# A nanobody against a Flavobacteriales thioredoxin-like protein

A phenylalanine on a β-strand, flanked by a lysine and a serine, marked the middle of this site on a thioredoxin-like fold domain-containing protein from Flavobacteriales. All structures and binding effects described here were computed, and none was tested experimentally.

Target sequence: MKNWLFLLFCLTFTFVQAQFDLKDFNQQFKQNSKPIFLYFSTDWCGVCKIQEKEIEKHPTIKSKLNTDFYYIKLNGESEEVIEFLDQKYQPNSQNKTHSFVTEFVPNKDIAFPLWIILDENLEVLGKFSGLIKKKNFEQLFIQIKKE

Starting nanobody: QVQLVESGGGLVQAGDSLRLSCAASGRTDSIAIMAWFRQAPGKEREFVAAISRSGSFRYYADSVRGRFTISKDNAKNTVNLRMNSLKSEDTAIYYCAASKSDYIDINNPNANWDYWGQGTQVTVSS

Predicted structure:
């Protein structure tokens, strides 16, 4: 009785978080598959800071990213292992660009911010670099609606 | 390699519609994305619209969104651009382009296109 009530209370507390971490995403995707917006940034990327502010200042965009899709922010130069669903991707010791990024874009062509859009079956719908503004998001959301 | 041939250009009046076609031939299995660009006199070439091989992804420049529709006939390797509500500022040479990469650089949209057509003129009179 106490353990079950404690688990329910803990689940409600996790609903307060604004973003999924990757562990939560891996579990949730298996239960409810939705299209995915993968967003790669770096610590030195000024346009990435502008991109993140663009999302924050438009509540409808932020809301749709967090409710209709999975929105995953990653560091494209992470030194950590990235586990995406059941696959592990290693950092690249000879190149700052993470191997998870190079799964989608060859090293020589990488520009940040980088957006990779996947459907609910993990097929690539689109690859973009640069700033996606409000109208661009609205166009993408219409094309990629789950229903 | 790959050859791209545009057709359907012409002279129309403002408010009219026009349909451009781009036929791809040669080693078309390597093409991942196709696009339309345009170049007005005295201006740099600008991105208009792109479509993926499957047709599942479409992307438009702000200036044409809602007026232009890009579509694809997968069986014929033909990409079409239906242009509605044409304006005088749509006057340009329209180019078809193709890339082996399905990667679009929004900040430099002229980069990374492997093949280009010779263009078709669209003139919109007021």
């Amino acid at each position: 009785m106490k353990n079950w009530l404690f688990l329910l209370f803990c689940l409600t507390f996790t609903f307060v978080q604004a973003q999924f971490d990757l562990k939560d995403f891996n579990q949730q995707f298996k239960q409810n598959s939705k299209p995915i917006f993968l967003y790669f940034s770096t610590d030195w990327c000024g346009v990435c800071k502008i991109q993140e502010k663009e999302i924050e200042k438009h509540p409808t965009i932020k809301s749709k990213l967090n409710t209709d899709f999975y929105y995953i922010k990653l560091n494209g130069e992470s030194e950590e292992v990235i586990e995406f669903l059941d696959q592990k991707y290693q950092p690249n010791s000879q190149n700052k660009t993470h191997s998870f990024v190079t799964e989608f874009v060859p090293n020589k062509d990488i520009a940040f911010p980088l957006w990779i859009i996947l459907d609910e079956n993990l097929e690539v719908l689109g690859k973009f670099s640069g700033l996606i503004k409000k109208k661009n998001f609205e166009q993408l959301f219409i094309q990629i609606k789950k229903e | 390699q790959v050859q791209l041939v545009e057709s359907g250009g012409g002279l129309v009046q403002a408010g009219d519609s026009l349909r451009l076609s781009c036929a791809a031939s040669g080693r078309t299995d390597s093409i991942a994305i196709m696009a339309w660009f345009r170049q007005a006199p005295g201006k740099e070439r600008e991105f208009v619209a792109a479509i993926s091989r499957s047709g599942s992804f479409r992307y438009y420049a702000d200036s044409v969104r809602g007026r232009f529709t890009i579509s694809k006939d997968n069986a014929k390797n033909t990409v079409n651009l239906r242009m509605n509500s044409l304006k005088s500022e749509d006057t340009a040479i329209y180019y078809c382009a193709a890339s082996k990469s399905d990667y679009i650089d929004i900040n430099n949209p002229n980069a990374n296109w492997d093949y280009w057509g010779q263009g078709t003129q669209v003139t919109v009179s007021s």

Numbering is sequential along each chain, without an antibody scheme. The starting CDR3 ran along target K127, F128 and S129, while CDR2 reached from F128 to the helix bearing target N136, Q139, L140 and Q143. Substitutions always refer to the nanobody, and each mutant was made from and compared with the baseline, the best design up to then.

## 1. F57Y+Y103D

Binder F57 lay against target L125, F128 and L140. Binder Y103 touched target L114, K127 and S129, hydrogen-bonding to S129 and the D109 backbone. Predicted affinity was much lower, and the baseline stood. No reliable pose emerged. A hydroxyl among hydrophobic residues or a carboxylate near target D109 could each have been costly.

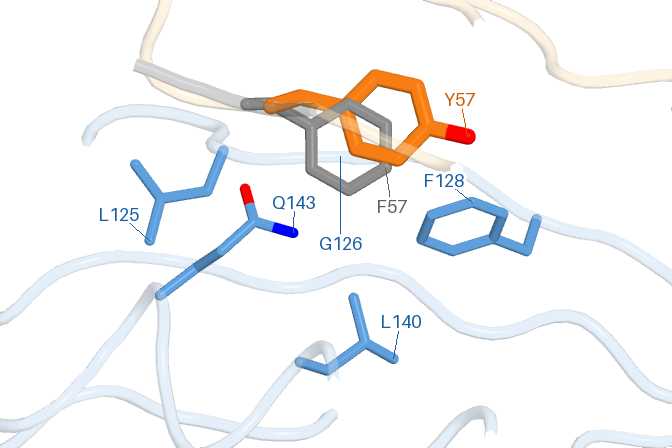
F57Y overlaid on the baseline pose near target L125, F128 and L140, with the old side chain gray, the new one orange and target residues blue. Throughout, dashed lines are the polar contacts of just the one model drawn; the text counts only contacts that most of the models share.

## 2. Y103E+N107G

Binder Y103 was replaced again, along with N107, which only grazed target S129, G130 and L131. The mutant was predicted to bind worse and was dropped. Its placement was also uncertain. Both acids tried at 103 had now accompanied a loss, suggesting that negative charge suited this partly hydrophobic patch poorly, though neither was tested alone.

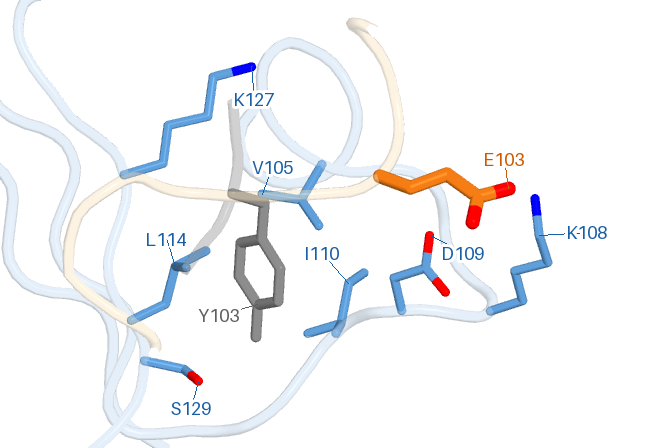
Y103E overlaid on the baseline pose near target D109, L114, K127 and S129.

## 3. S52L+D105N

Binder S52 had no consistent target contact, and D105 hydrogen-bonded to target S129. Predicted affinity was higher, so this pair entered the baseline. N105 kept the hydrogen bond without the charge, L52 brushed target L125 and G126, and binder Y103 gained a hydrogen bond to the target A111 backbone. Burying a neutral amide may have cost less than burying a carboxylate, but the leucine could also have contributed.

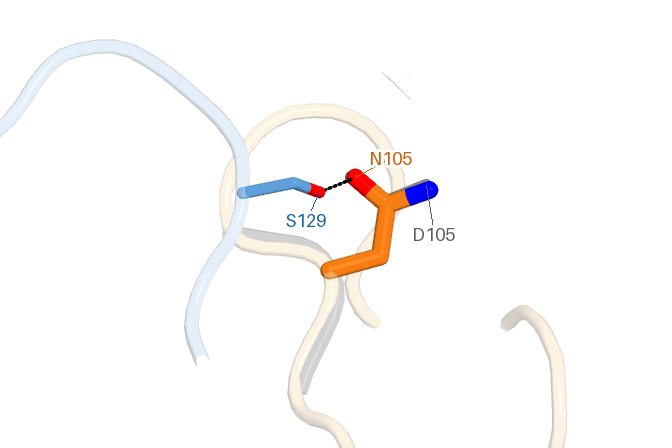
D105N beside target S129.

## 4. S56N+I106L

Binder S56 skimmed target Q143. Binder I106 rested on target F128 and I132 and formed a backbone hydrogen bond with S129. The mutant was predicted to bind better and became the baseline. L106 kept the backbone bond and packed against F128 and S129, while N56 still only skimmed Q143. Elsewhere, binder F57 reached target I117 and Y103 lost its bond to target A111. These small shifts did not clearly explain the gain.

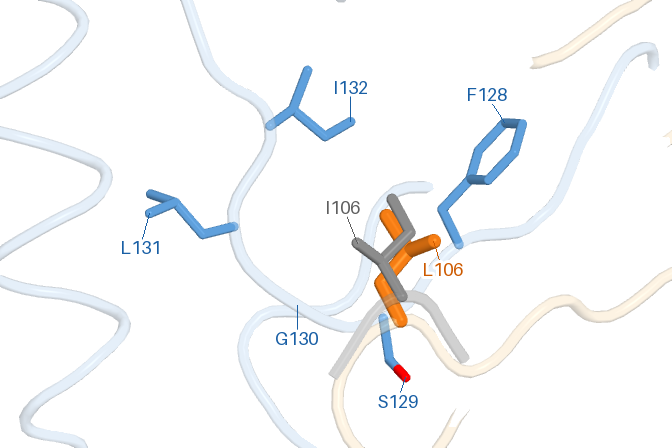
I106L among target F128, S129 and I132.

## 5. R58T+Y103L+I104F

Binder R58 hydrogen-bonded through its backbone to target Q143. Y103 touched target V105, L114, K127 and S129 and bonded to D109 and S129. I104 paired its backbone with target K127 and S129 and leaned on F128.

Predicted affinity was essentially unchanged, and the baseline was retained. T58 added a side-chain hydrogen bond to Q143, and binder F104 reproduced the isoleucine's contacts. L103 gave up the tyrosine's hydrogen bonds but packed against target V105, D109, K127 and F128. Gains and losses may have cancelled.

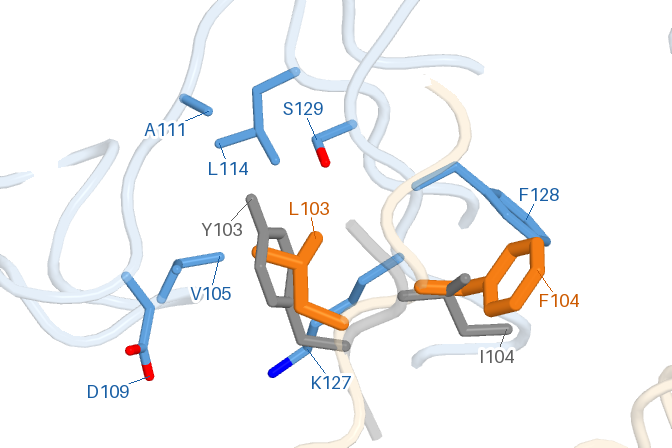
Y103L and I104F near target V105, D109, K127 and F128.

## 6. R58T+D102G+Y103L

R58T and Y103L returned with the replacement of binder D102, which formed a salt bridge with target K127. This combination had higher predicted affinity and was carried forward. T58 and L103 made much the same contacts as in mutant 5. G102 hardly touched K127, but the backbone of binder S101 now hydrogen-bonded to it.

The salt bridge was therefore dispensable in this setting, and glycine may have let the loop settle against the strand. Mutants 5 and 6 differed at both 102 and 104, so the glycine's effect was not isolated.

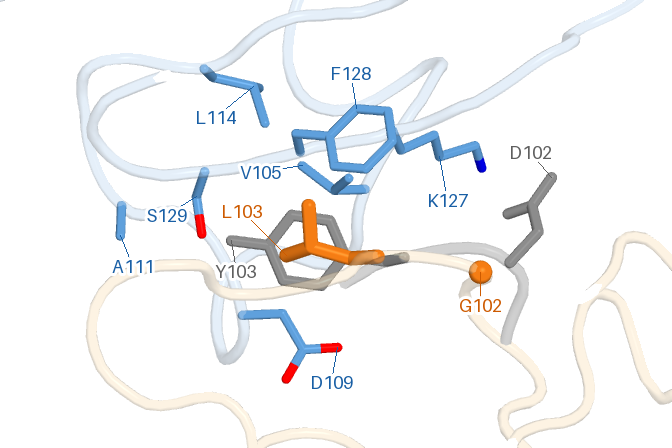
Y103L and D102G near target V105, D109, K127 and S129.

## 7. Y59R+L103Y

Binder Y59 contacted target F128, N136, Q139 and L140, with a hydrogen bond to N136. L103 lay against target V105, D109 and K127 through S129. The mutant was predicted to bind far worse and was discarded. It could not be placed reliably. Arginine may have been a poor replacement for a ring beside F128 and L140, and tyrosine at 103 may have been less suited to the altered loop.

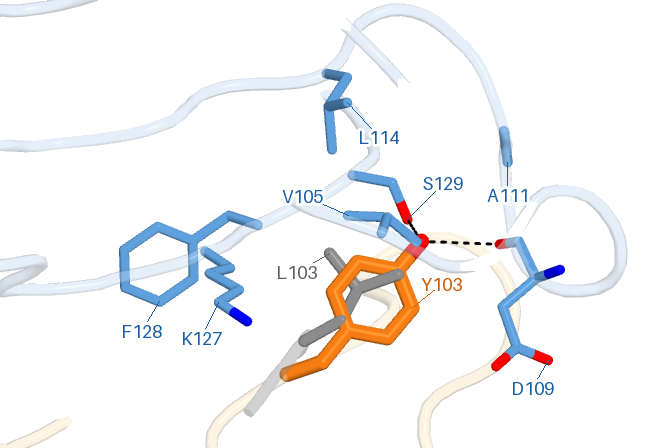
L103Y near target V105, D109, L114 and K127.

## 8. G55I+I104F

Binder G55 made no lasting target contact, while I104 held the backbone pairing with target K127 and S129 and touched F128. Predicted affinity rose, giving a new baseline. I55 packed against target Q143, and binder F104 preserved the pairing and the F128 contact. CDR2 also shifted: S54 hydrogen-bonded to the target L125 backbone, and F57 left L125 and Q143 for F128. Added hydrophobic surface plausibly helped, but I104F had also appeared in the neutral mutant 5 and could not be credited alone.

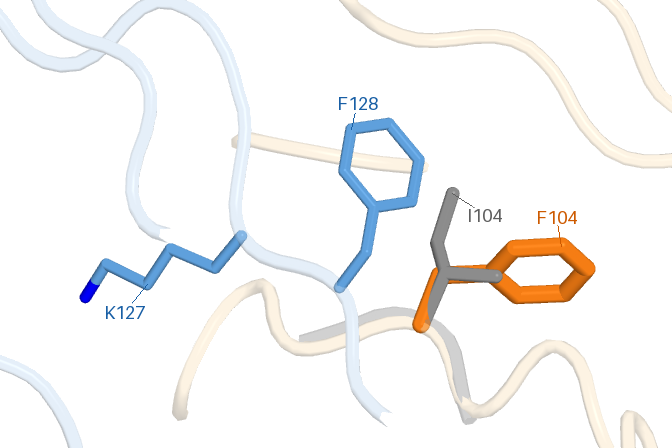
I104F beside target K127 and F128.

## 9. N56Y+L103Y+L106M

Binder N56 rested on target Q143, L103 occupied the patch by target V105 and D109, and L106 touched target F128 and I132. Predicted affinity was much lower, and none of these substitutions was kept. Y56 still met Q143, and Y103 hydrogen-bonded to target D109, A111 and S129, but it lacked the leucine's F128 contact. M106 touched F128 and G130 and left I132. The extra hydrogen bonds apparently did not offset the altered packing.

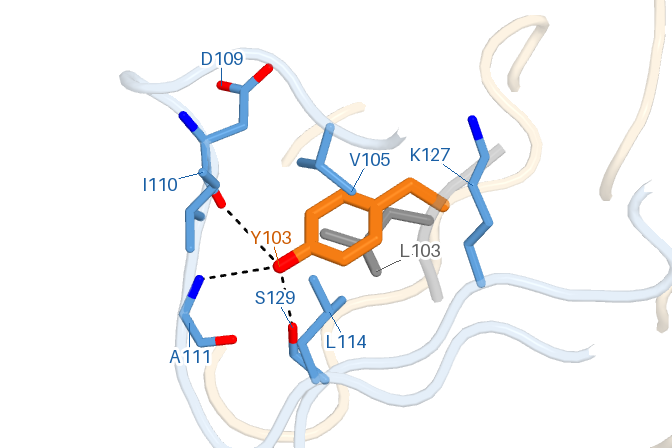
L103Y near target D109, A111, L114 and S129.

## 10. F104Y+L106G

Binder F104 and L106 both packed against target F128 and bonded to the strand's backbone, with L106 also reaching I132. This pair was predicted to bind much worse, leaving the baseline in place. The backbone hydrogen bonds survived, and Y104 still touched F128, but G106 had no side chain to cover F128 or I132. That lost packing was the likeliest cause, although the new hydroxyl may also have mattered.

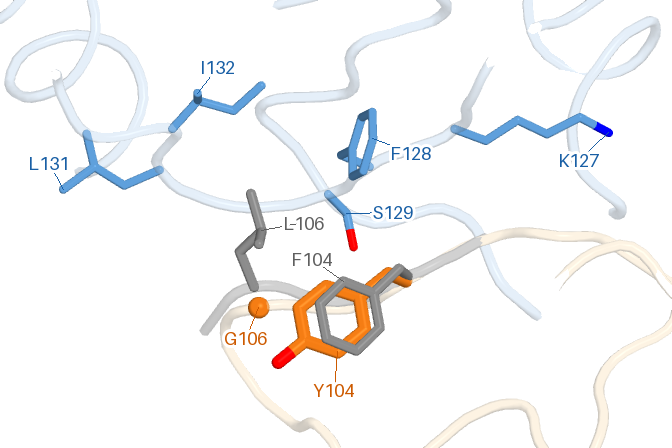
F104Y and L106G along target K127, F128, S129 and I132.

## 11. F104E+L106V

The same binder residues, F104 and L106, were exchanged at their contacts with target F128 and the strand. Predicted affinity fell sharply, and the mutant was set aside. No dependable pose was found. A charge next to F128 and a shorter side chain at 106 could both have weakened the hydrophobic center.

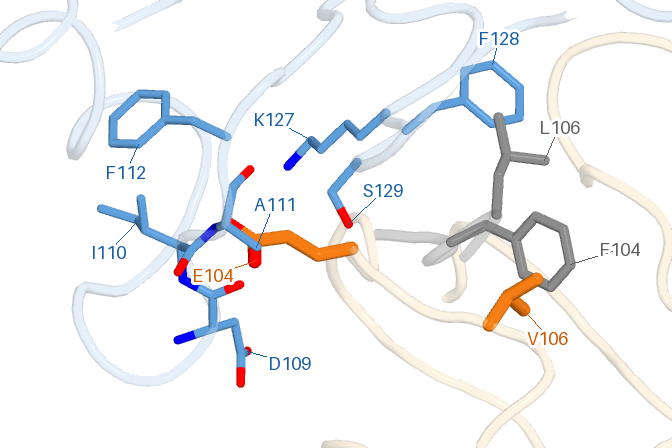
L106V and F104E overlaid on the baseline pose near target K127, F128 and S129.

## 12. N56G+L103Y

Binder N56 contacted target Q143, and L103 spanned target V105, D109 and the strand. The mutant was predicted to bind worse and was not adopted. G56 only brushed target Q139 and Q143. Y103 again bonded to target D109, A111 and S129, while binder L106 lost target F128 and binder S101 lost target P106. The larger ring may have displaced its neighbors, though losing the asparagine could also have hurt.

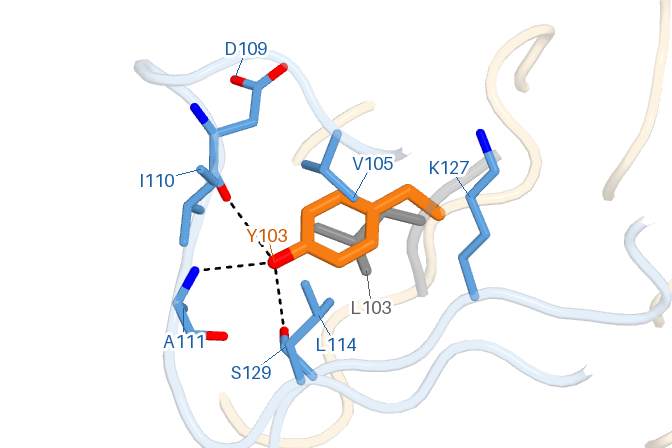
L103Y near target V105, D109, A111 and S129.

## 13. L103Y+F104I

Binder L103 and F104 sat together along target K127 through S129, both touching F128. Restoring their starting identities gave a much lower predicted affinity, so the baseline held. Y103 hydrogen-bonded to target D109 and S129, and I104 kept the backbone pairing and F128 contact. However, binder L106 lost target F128 and I132, and S101 again lost target P106. Residues that had served the starting design seemed to fit the remodeled loop less well.

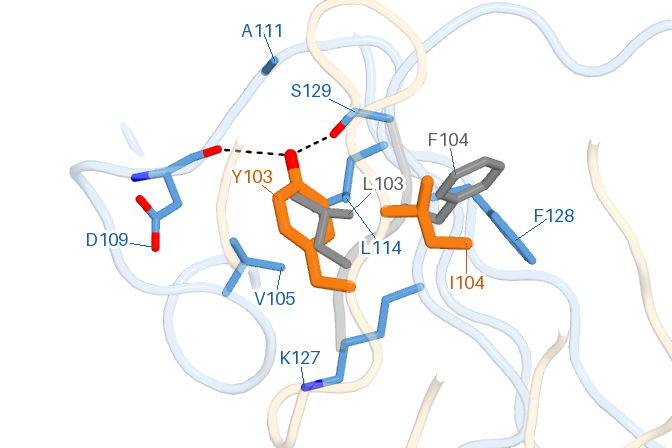
L103Y and F104I near target D109, K127, F128 and S129.

## 14. S54V+N56T

Binder S54 touched target L125 and hydrogen-bonded to its backbone, and N56 lay against target Q143. Predicted binding was about the same, and the baseline was kept. V54 retained the L125 contact without the hydrogen bond, and T56 grazed target Q139, Q143 and E147. Binder L52 gained target F128 and I55 gained target L125, which perhaps compensated.

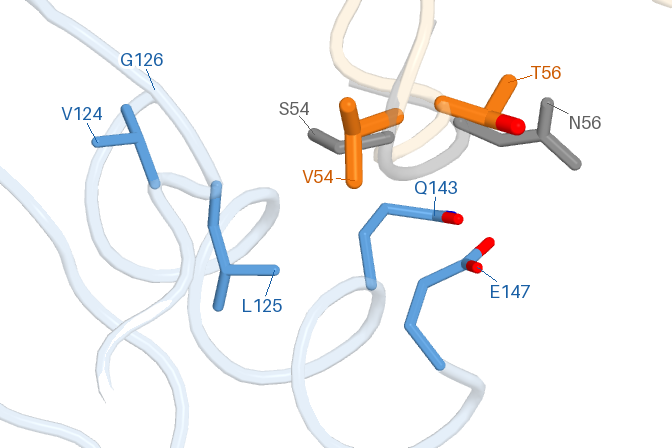
S54V and N56T near target L125, Q143 and E147.

## 15. F57W+T58I

Binder F57 packed against target F128, N136, Q139 and L140. T58 by now bonded to target Q139 through both backbone and side chain. There was no appreciable change in predicted affinity, and the pair was not taken up. W57 kept the ring's contacts apart from N136, and I58 kept only the backbone bond. This region appeared to tolerate a larger aromatic and the loss of the hydroxyl, at least together.

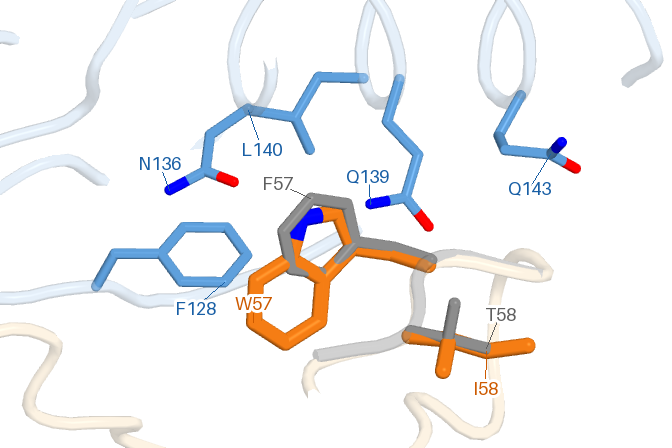
F57W and T58I near target F128, N136, Q139 and L140.

## The final design and what the target favored

Mutant 8 was the best overall, with a confidently modeled interface and much higher predicted affinity than the start. It carried S52L+G55I+S56N+R58T+D102G+Y103L+I104F+D105N+I106L.

Final nanobody: QVQLVESGGGLVQAGDSLRLSCAASGRTDSIAIMAWFRQAPGKEREFVAAILRSINFTYYADSVRGRFTISKDNAKNTVNLRMNSLKSEDTAIYYCAASKSGLFNLNNPNANWDYWGQGTQVTVSS

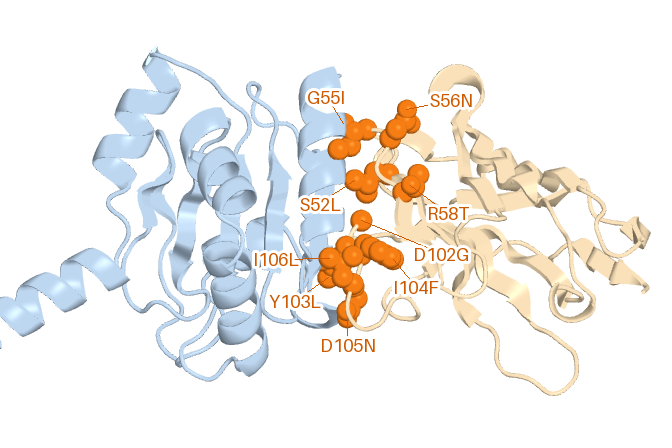
The final complex, with the target pale blue, the nanobody pale orange and side chains that differ from the start as orange spheres.

The predictions favored backbone pairing of binder 104 and 106 with target K127 and S129, surrounded by hydrophobic side chains covering target F128. The best combination had leucine at binder 103, phenylalanine at 104 and leucine at 106, with glycine at 102 and neutral asparagine at 105. In CDR2, they favored an aromatic at 57 between target F128 and L140, and the best design placed isoleucine at 55 against target Q143. Binder 54 and 58 accepted polar or aliphatic residues.

Predicted affinity was lower in mutants with acids at binder 103 or 104, arginine at 59, or glycine, valine or methionine at 106. It also fell in every mutant that returned tyrosine to 103 in the remodeled loop, even when hydrogen bonds were gained. Because substitutions always came in groups, these preferences were inferences from combinations.